# Shaping a minibinder against PhnB

Our target is the PhnB protein from Polyangia.

Target sequence: MRFMMMMMSTEPSESDLPPDPKLGAAIGKFTVEMMKAGVVLMTGGLGPSSMATRIHLEGGVTSAVDGPFPESKELASGFAIIQVKSKEEALEYGRRFMAVHKEALGPSYQGVLEIRPLVGPEDLHR

Starting binder: SGWRLIVAVNNDQPKESRELMEQVADLIRAFLYYVNTSGEKKKALDELRDALKTAKEYLSELGFELVVDEEKKEVRITNKQ

A model of the two together, with the target as the first chain:
């Protein structure tokens, strides 16, 4: 089973402030351990919305809108595509990932990791 | 005068293995940034060595070799011979 894991942006992660290097290192170490366990298909960090562009299509016309998007509360800051045996296994990796944040940033850290199944071409055929 | 990663690979390995290697390379770069900016250099360097051990084992499974030169502060990824 394949899942997308998305770390959701907060106001601090959408700022121009540099990311915490200790957290970045801890995430990197955990991610390599996941890769060695054979569960990671792809992973990456995403820049803040100030680096993003949205393409809108309205009335057959496209337009580009550059960030930042401070009103958007569901912006991703990083992702992993994982392959696991079950949803329960995906949730366990998610809990361990969030524990890395608690250890690196302290017990007052608040964040949201969203875990969603990937839908393949065969799932679109019905 | 800081730590850096050098990726010196060719197309000998499958595309999927090269893509996974590039993801590991990005994770190593993040770790080297932590080492380069840490006020606790000895501790950060010990953590790097530990993380690089796991990375080296995984990269080897993909057909790549990871070599560390502490005098030059270099981490290199190359194809296995």
């Amino acid at each position: 089973m394949r899942f997308m894991m998305m770390m959701m942006s907060t106001e601090p992660s959408e700022s121009d402030l540099p990311p915490d290097p200790k957290l970045g290192a801890a995430i990197g170490k955990f991610t390599v351990e996941m890769m060695k366990a054979g569960v990671v298909l792809m992973t990456g960090g995403l820049g803040p919305s100030s680096m993003a562009t949205r393409i809108h299509l309205e009335g057959g016309v496209t337009s580009a809108v550059d960030g930042p998007f401070p009103e958007s509360k569901e912006l991703a800051s990083g992702f992993a595509i994982i392959q696991v045996k079950s949803k329960e296994e995906a949730l366990e990796y998610g809990r361990r990932f969030m524990a890395v944040h608690k250890e690196a940033l302290g017990p007052s850290y608040q964040g949201v990791l969203e875990i969603r199944p990937l839908v393949g071409p065969e799932d679109l055929h019905r | 005068s800081g730590w850096r990663l050098i990726v010196a690979v060719n197309n000998d390995q499958p595309k999927e293995s090269r893509e996974l290697m590039e993801q590991v390379a990005d994770l190593i770069r993040a770790f080297l940034y932590y080492v380069n900016t840490s006020g606790e250099k000895k501790k950060a360097l010990d953590e790097l060595r530990d993380a690089l051990k796991t990375a080296k084992e995984y990269l080897s499974e993909l057909g790549f070799e990871l070599v560390v030169d502490e005098e030059k502060k270099e981490v290199r990824i190359t194809n296995k011979q």

Every structure and every effect on binding here is computed rather than measured.

## Helix 2 and the target's lysines

We begin with Glu57→Tyr, on the binder's second helix. In the starting design, our first reference, Glu57 lies against target Lys36 and forms a salt bridge with it. The mutation yields a binder predicted to grip the target less firmly than the reference. The variant cannot be placed reliably on the target, so its contacts are unknown, but losing the negative charge beside that lysine is a plausible cost.

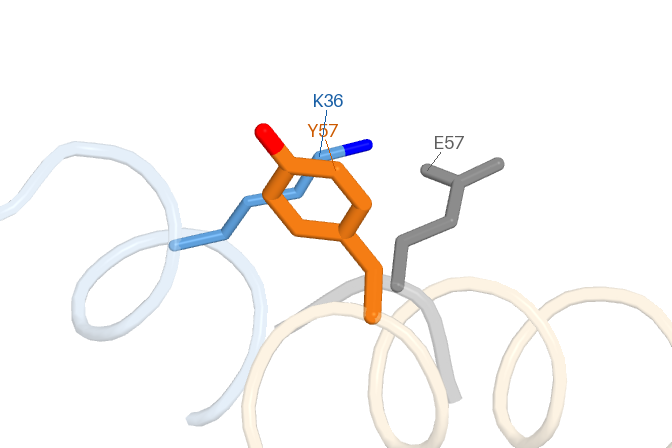
Glu57→Tyr beside target Lys36, with the old side chain in gray, the new one in orange and the target in blue. Throughout, dashed lines are the polar contacts of just the one model drawn; the text goes by what most predictions agree on, which may be fewer bonds.

Next comes Asp50→Thr + Glu57→Asn. Binder Asp50 pairs with target Lys29, much as Glu57 does with Lys36. Applied to this binder, the combination is predicted to be detrimental to binding. Again no dependable arrangement emerges. Neither neutral replacement can make a salt bridge, though we cannot say which loss matters more.

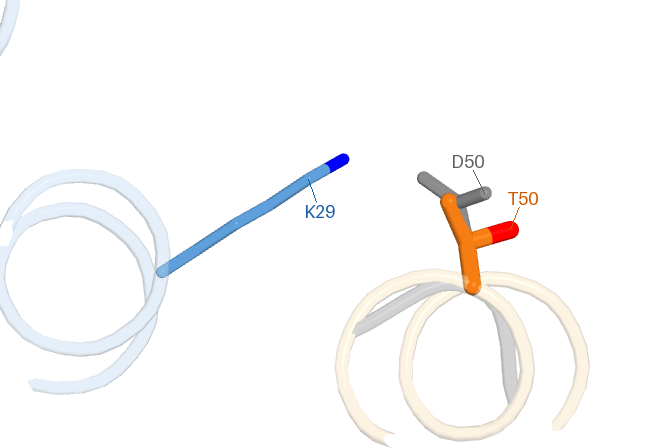
Asp50→Thr near target Lys29, with the variant laid onto the reference's pose.

Now take Ala51→Val, where the binder's small alanine rests against target Lys29. This binder should bind less avidly than the reference. Its placement is uncertain, so we can only guess why: valine branches right next to the backbone, which may be awkward in this helix while adding little reach.

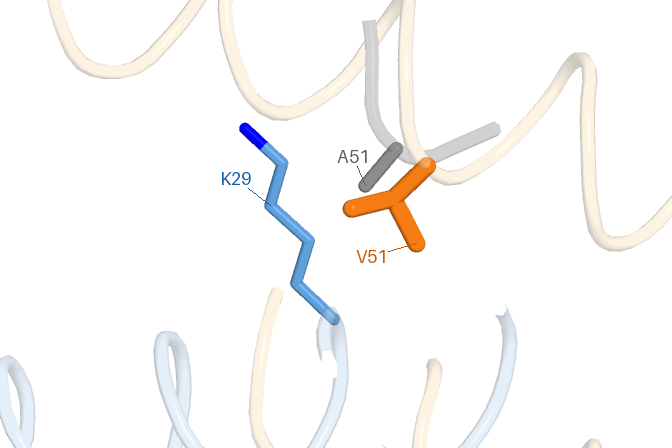
Ala51→Val beside target Lys29.

Thr37→Ile + Glu57→Trp involves both binder helices. Thr37, on helix 1, just grazes target Pro21, and Glu57 still has its salt bridge to Lys36. The variant shows poorer predicted binding, so the starting design remains the reference. There are no trustworthy contacts to inspect. Loss of the glutamate's charge could again contribute, but the isoleucine's effect cannot be separated from it.

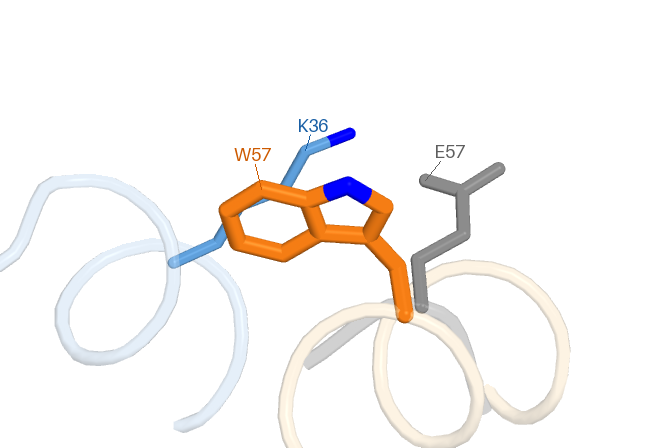
Glu57→Trp beside target Lys36.

Let us return to binder Ala51 and its contact with target Lys29, this time with Ala51→Phe. The mutation yields a binder predicted to grip the target far more firmly, and it becomes our reference.

The ring reaches target Gly28 and Val32 as well as Lys29. Glycine has no side chain, so it probably leaves a hollow on the target helix that phenylalanine can cover and valine cannot. Elsewhere, binder Lys43 no longer sits near the like charge of target Lys22. The binder also gives up the Asp50 salt bridge to Lys29 and the Thr54 contact with Glu33, so neither seems essential.

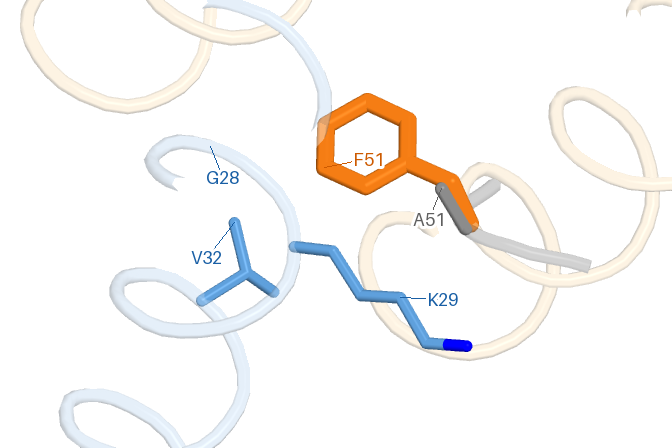
Ala51→Phe among target Gly28, Lys29 and Val32.

## Around target Val32 and the nearby strand

Consider Leu20→Phe + Thr54→Leu. Binder Leu20, on helix 1, only brushes target Met35 and Leu41, while Thr54, on helix 2, touches Val32. Together the mutations are predicted to be beneficial for binding, and both are carried forward.

Phe20 settles against target Val40 and the strand residue Leu41, and Leu54 spans Val32, Glu33 and Lys36. Binder Glu61 gains a salt bridge to Lys36, while binder Val24 eases away from Met35. Broader hydrophobic coverage is the likely benefit, although neither mutation can claim it alone.

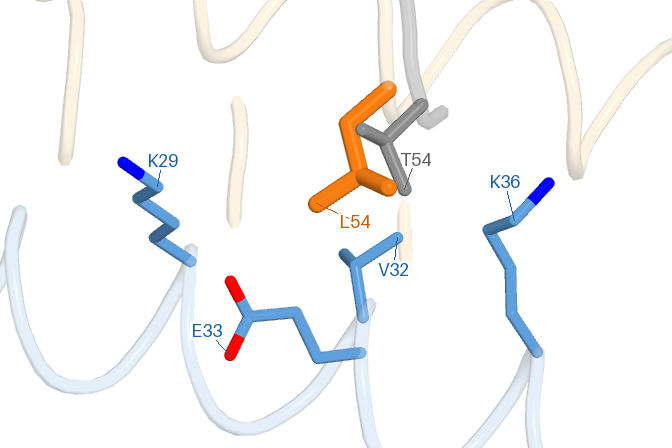
Thr54→Leu among target Lys29, Val32, Glu33 and Lys36.

With Phe51→Met + Leu54→Phe, the binder's aromatic ring moves one turn along helix 2. In the reference, Phe51 covers target Gly28, Lys29 and Val32, and Leu54 covers Val32, Glu33 and Lys36. This binder should bind far less avidly than the reference.

Met51 keeps only Lys29, and Phe54 only Glu33 and Lys36. Both positions have let go of Val32, which may be the main cost, and binder Glu57 loses its salt bridge too. Binder Leu27 picks up Val32 and Met35, and Asp50 pairs with Lys29 again, apparently without compensating.

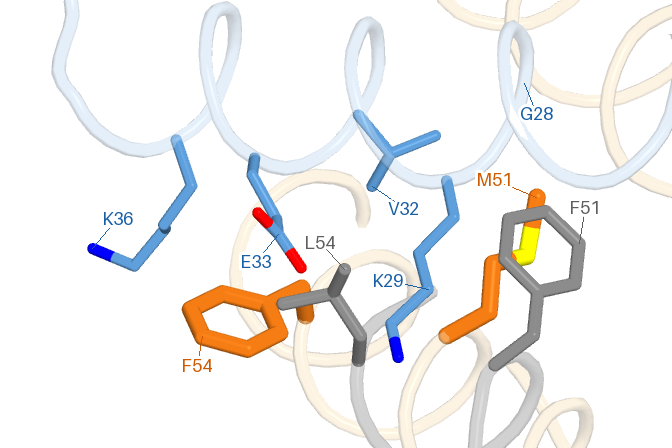
Phe51→Met + Leu54→Phe facing target Gly28, Lys29, Val32, Glu33 and Lys36.

Over on helix 1, Leu27→Asp puts a charge where the binder's leucine meets target Gly28 and Thr31. The variant shows essentially unchanged predicted binding, and the reference stays as it is.

Aspartate keeps those neighbors and adds Val32. Binder Phe20 gains target Met35 and binder Tyr58 gains Val32, but Phe51 leaves Gly28 and binder Gln23 loses its hydrogen bond to the backbone of target Thr43. The gains and losses may simply cancel.

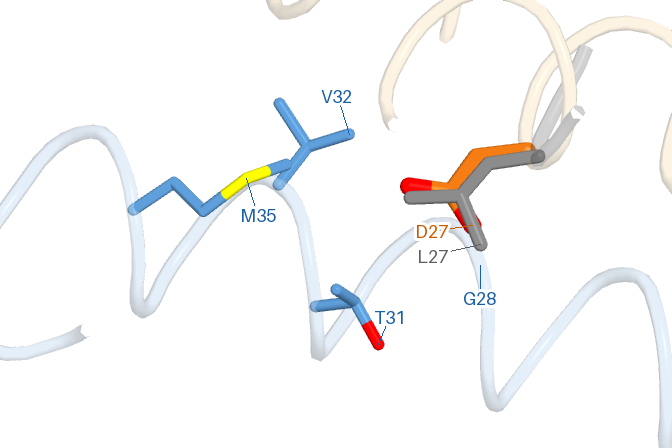
Leu27→Asp among target Gly28, Thr31, Val32 and Met35.

## Target Met35, Lys36 and their surroundings

Our next variant is Leu54→Gln + Glu57→Leu. Binder Leu54 lies across target Val32, Glu33 and Lys36, and Glu57 pairs with that lysine. The mutations yield a binder expected to grip less firmly than the reference.

Gln54 hydrogen-bonds to Lys36 but lacks the leucine's packing, and Leu57 hardly reaches the lysine. Binder Glu61 loses its salt bridge as well. Although binder Val24 and Leu27 gain contact with Met35, this looks like a poor exchange for hydrophobic cover and charge pairing.

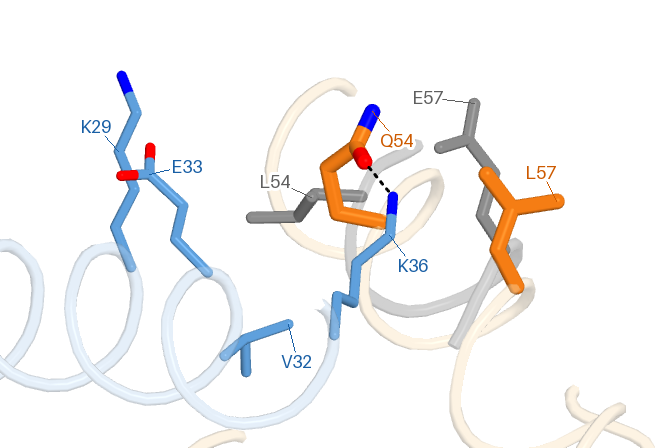
Leu54→Gln + Glu57→Leu facing target Lys29, Val32, Glu33 and Lys36.

Gln23→Asn + Tyr58→Ile shortens two binder side chains. Gln23 touches target Met35 and hydrogen-bonds to the Thr43 backbone, while Tyr58, on helix 2, leans on Met35 and Lys36. The pair is predicted to be detrimental to binding.

Asn23 keeps the hydrogen bond and sits against Thr43, but leaves Met35. Ile58 touches Val32 and Met35, and neither it nor binder Leu54 now holds Lys36. Binder Phe20, Val24 and Leu27 all close in on Met35, so uncovering the lysine may be the greater cost, though neither mutation is tested alone.

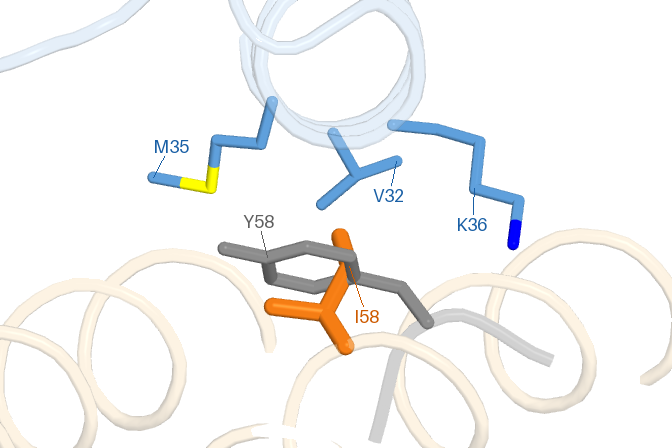
Tyr58→Ile beside target Val32, Met35 and Lys36.

Now we have Asp12→Asn + Leu27→Asp. Binder Asp12 sits in a loop with no lasting target contact, and Leu27 meets target Gly28 and Thr31. This binder should bind more avidly than the reference, and it takes over that role with both mutations.

Asp27 touches Gly28, Thr31 and Val32, with the same surrounding shifts we saw for Leu27→Asp alone, and binder Glu57 also loses its salt bridge to Lys36. Since Leu27→Asp was neutral by itself, the difference points to Asn12, at least in this pairing. Yet Asn12 makes no stable contact either, so the contacts do not explain the gain.

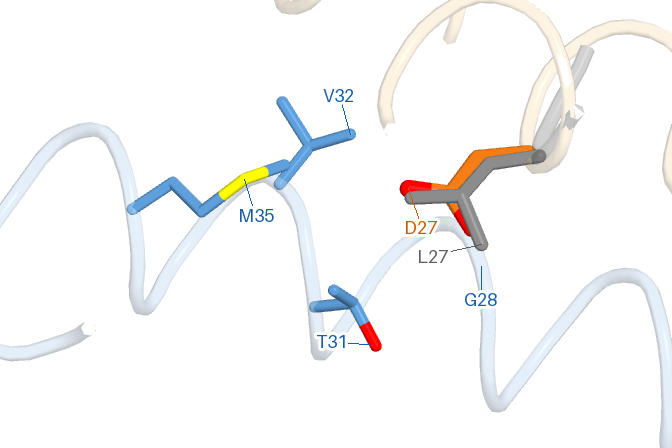
Leu27→Asp with target Gly28, Thr31, Val32 and Met35.

What about Val24→Lys? This valine, on binder helix 1, only skims target Val32 and Met35. The variant shows far poorer predicted binding, and no convincing complex emerges. A long, charged side chain probably fits badly beside these hydrophobic residues. Light contact does not mean that a position is free to change.

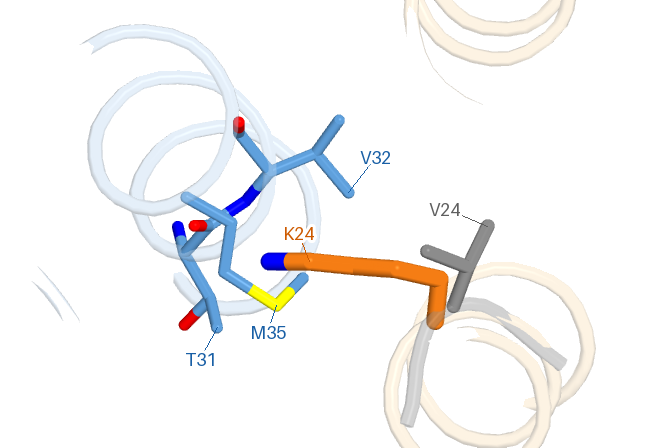
Val24→Lys near target Thr31, Val32 and Met35, with the variant laid onto the reference's pose.

Tyr58→Phe removes the hydroxyl from a binder ring that lies against target Val32, Met35 and Lys36. It yields a binder predicted to grip about as firmly as the reference, which keeps its tyrosine. Phenylalanine makes the same contacts, suggesting that the ring does the work and the hydroxyl adds little.

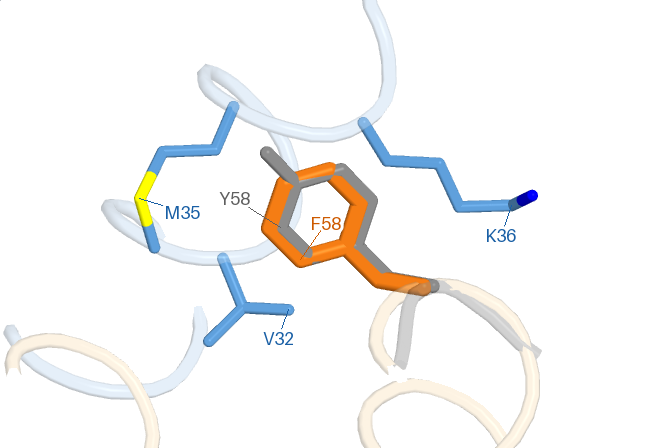
Tyr58→Phe against target Val32, Met35 and Lys36.

## Along the target helix and beyond the contact face

In Phe51→Ser + Leu54→Ala, two large binder side chains become small. Phe51 currently touches target Lys29 and Val32, and Leu54 touches Val32, Glu33 and Lys36. The change is predicted to be strongly detrimental to binding. The variant finds no reliable seat on the target, presumably because serine and alanine offer too little hydrophobic surface around Val32.

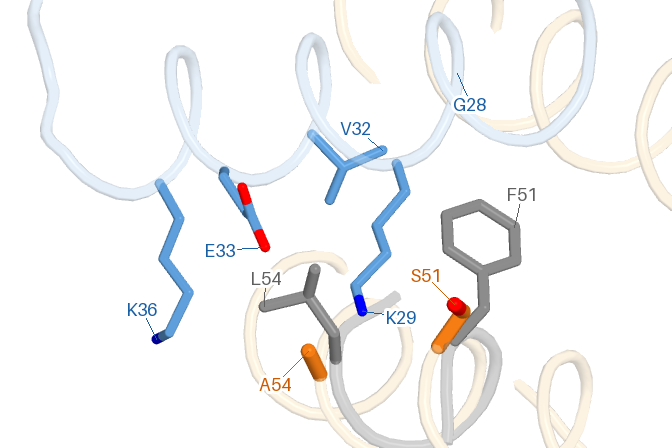
Phe51→Ser + Leu54→Ala laid onto the reference's pose, with target Gly28, Lys29, Val32, Glu33 and Lys36.

Arg18→Leu + Gly39→Lys alters a helix 1 residue and a loop residue of the binder, neither in sustained contact with the target. This binder should bind about as avidly as the reference, and the mutations are not kept. The new side chains do not engage the target either, which probably accounts for the lack of effect.

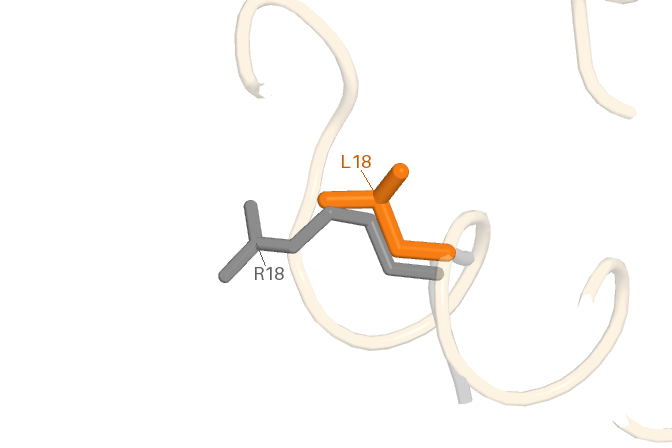
Arg18→Leu, with no target residue close enough to be drawn.

Phe51→Asn replaces only the binder ring that covers target Lys29 and Val32, leaving Leu54 in place. The variant shows far poorer predicted binding, and its position on the target is unresolved. Here position 51 is isolated, and the likely lesson is that a short polar amide cannot stand in for a broad nonpolar ring.

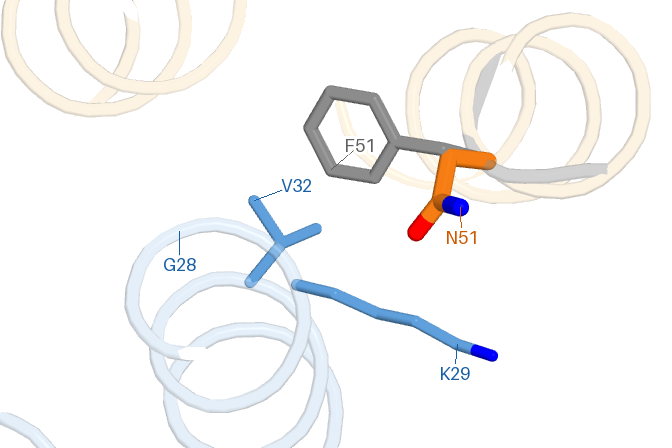
Phe51→Asn laid onto the reference's pose, with target Gly28, Lys29 and Val32.

Ala30→Gly removes a methyl group from binder helix 1, where it rests on target Gly24. The mutation yields a binder predicted to grip far less firmly than the reference. Gly30 makes no persistent contact. The methyl probably fills the space over the target's glycine, and glycine's flexibility may also loosen the binder's helix.

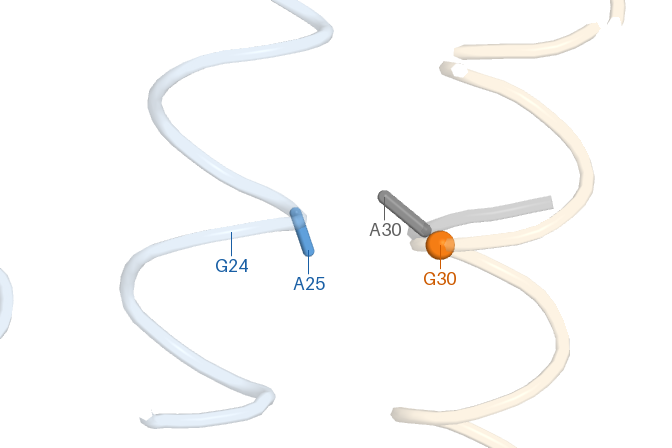
Ala30→Gly opposite target Gly24 and Ala25.

## The whole interface

The best design overall carries Asp12→Asn + Leu20→Phe + Leu27→Asp + Ala51→Phe + Thr54→Leu. It is predicted to bind far better than the starting design, and its interface is modelled with confidence.

Final binder: SGWRLIVAVNNNQPKESREFMEQVADDIRAFLYYVNTSGEKKKALDELRDFLKLAKEYLSELGFELVVDEEKKEVRITNKQ

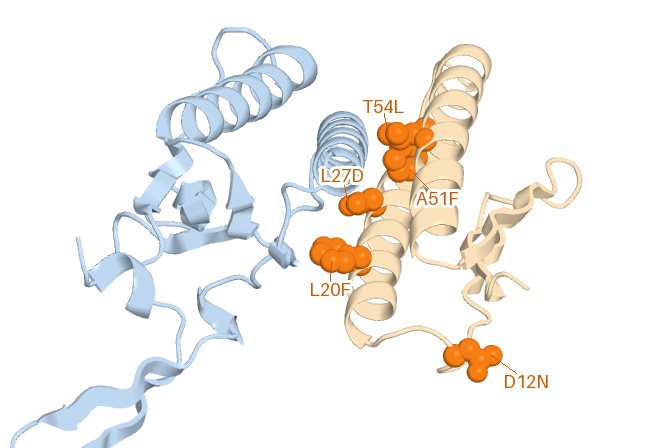
The final complex, with the target in pale blue, the binder in pale orange and the side chains that differ from the start as orange spheres.

So what does this target want? The predictions favor hydrophobic cover along its helix, centered on Val32. On binder helix 2, that means phenylalanine at 51, the best-supported choice, with leucine at 54 and an aromatic ring, tyrosine or phenylalanine, at 58. They also favor an acidic partner for target Lys36, supplied first by binder Glu57 and in the end by Glu61.

On binder helix 1, the favored design has alanine at 30 against target Gly24 and a small nonpolar residue at 24. Binder Phe20 covers Met35, Val40 and Leu41, though its benefit is never isolated, and Gln23 reaches Met35 and Thr43. Position 27 accepts leucine or aspartate. Binder Phe31, Tyr33 and Tyr34 cover the target's Pro21, Lys22 and Ala25 patch, but no variant tests them.

The predictions argue against valine or small polar residues at binder position 51, moving that ring to 54, lysine at 24 and glycine at 30. They also disfavor every variant that replaces Glu57, all of them tested while it still pairs with target Lys36.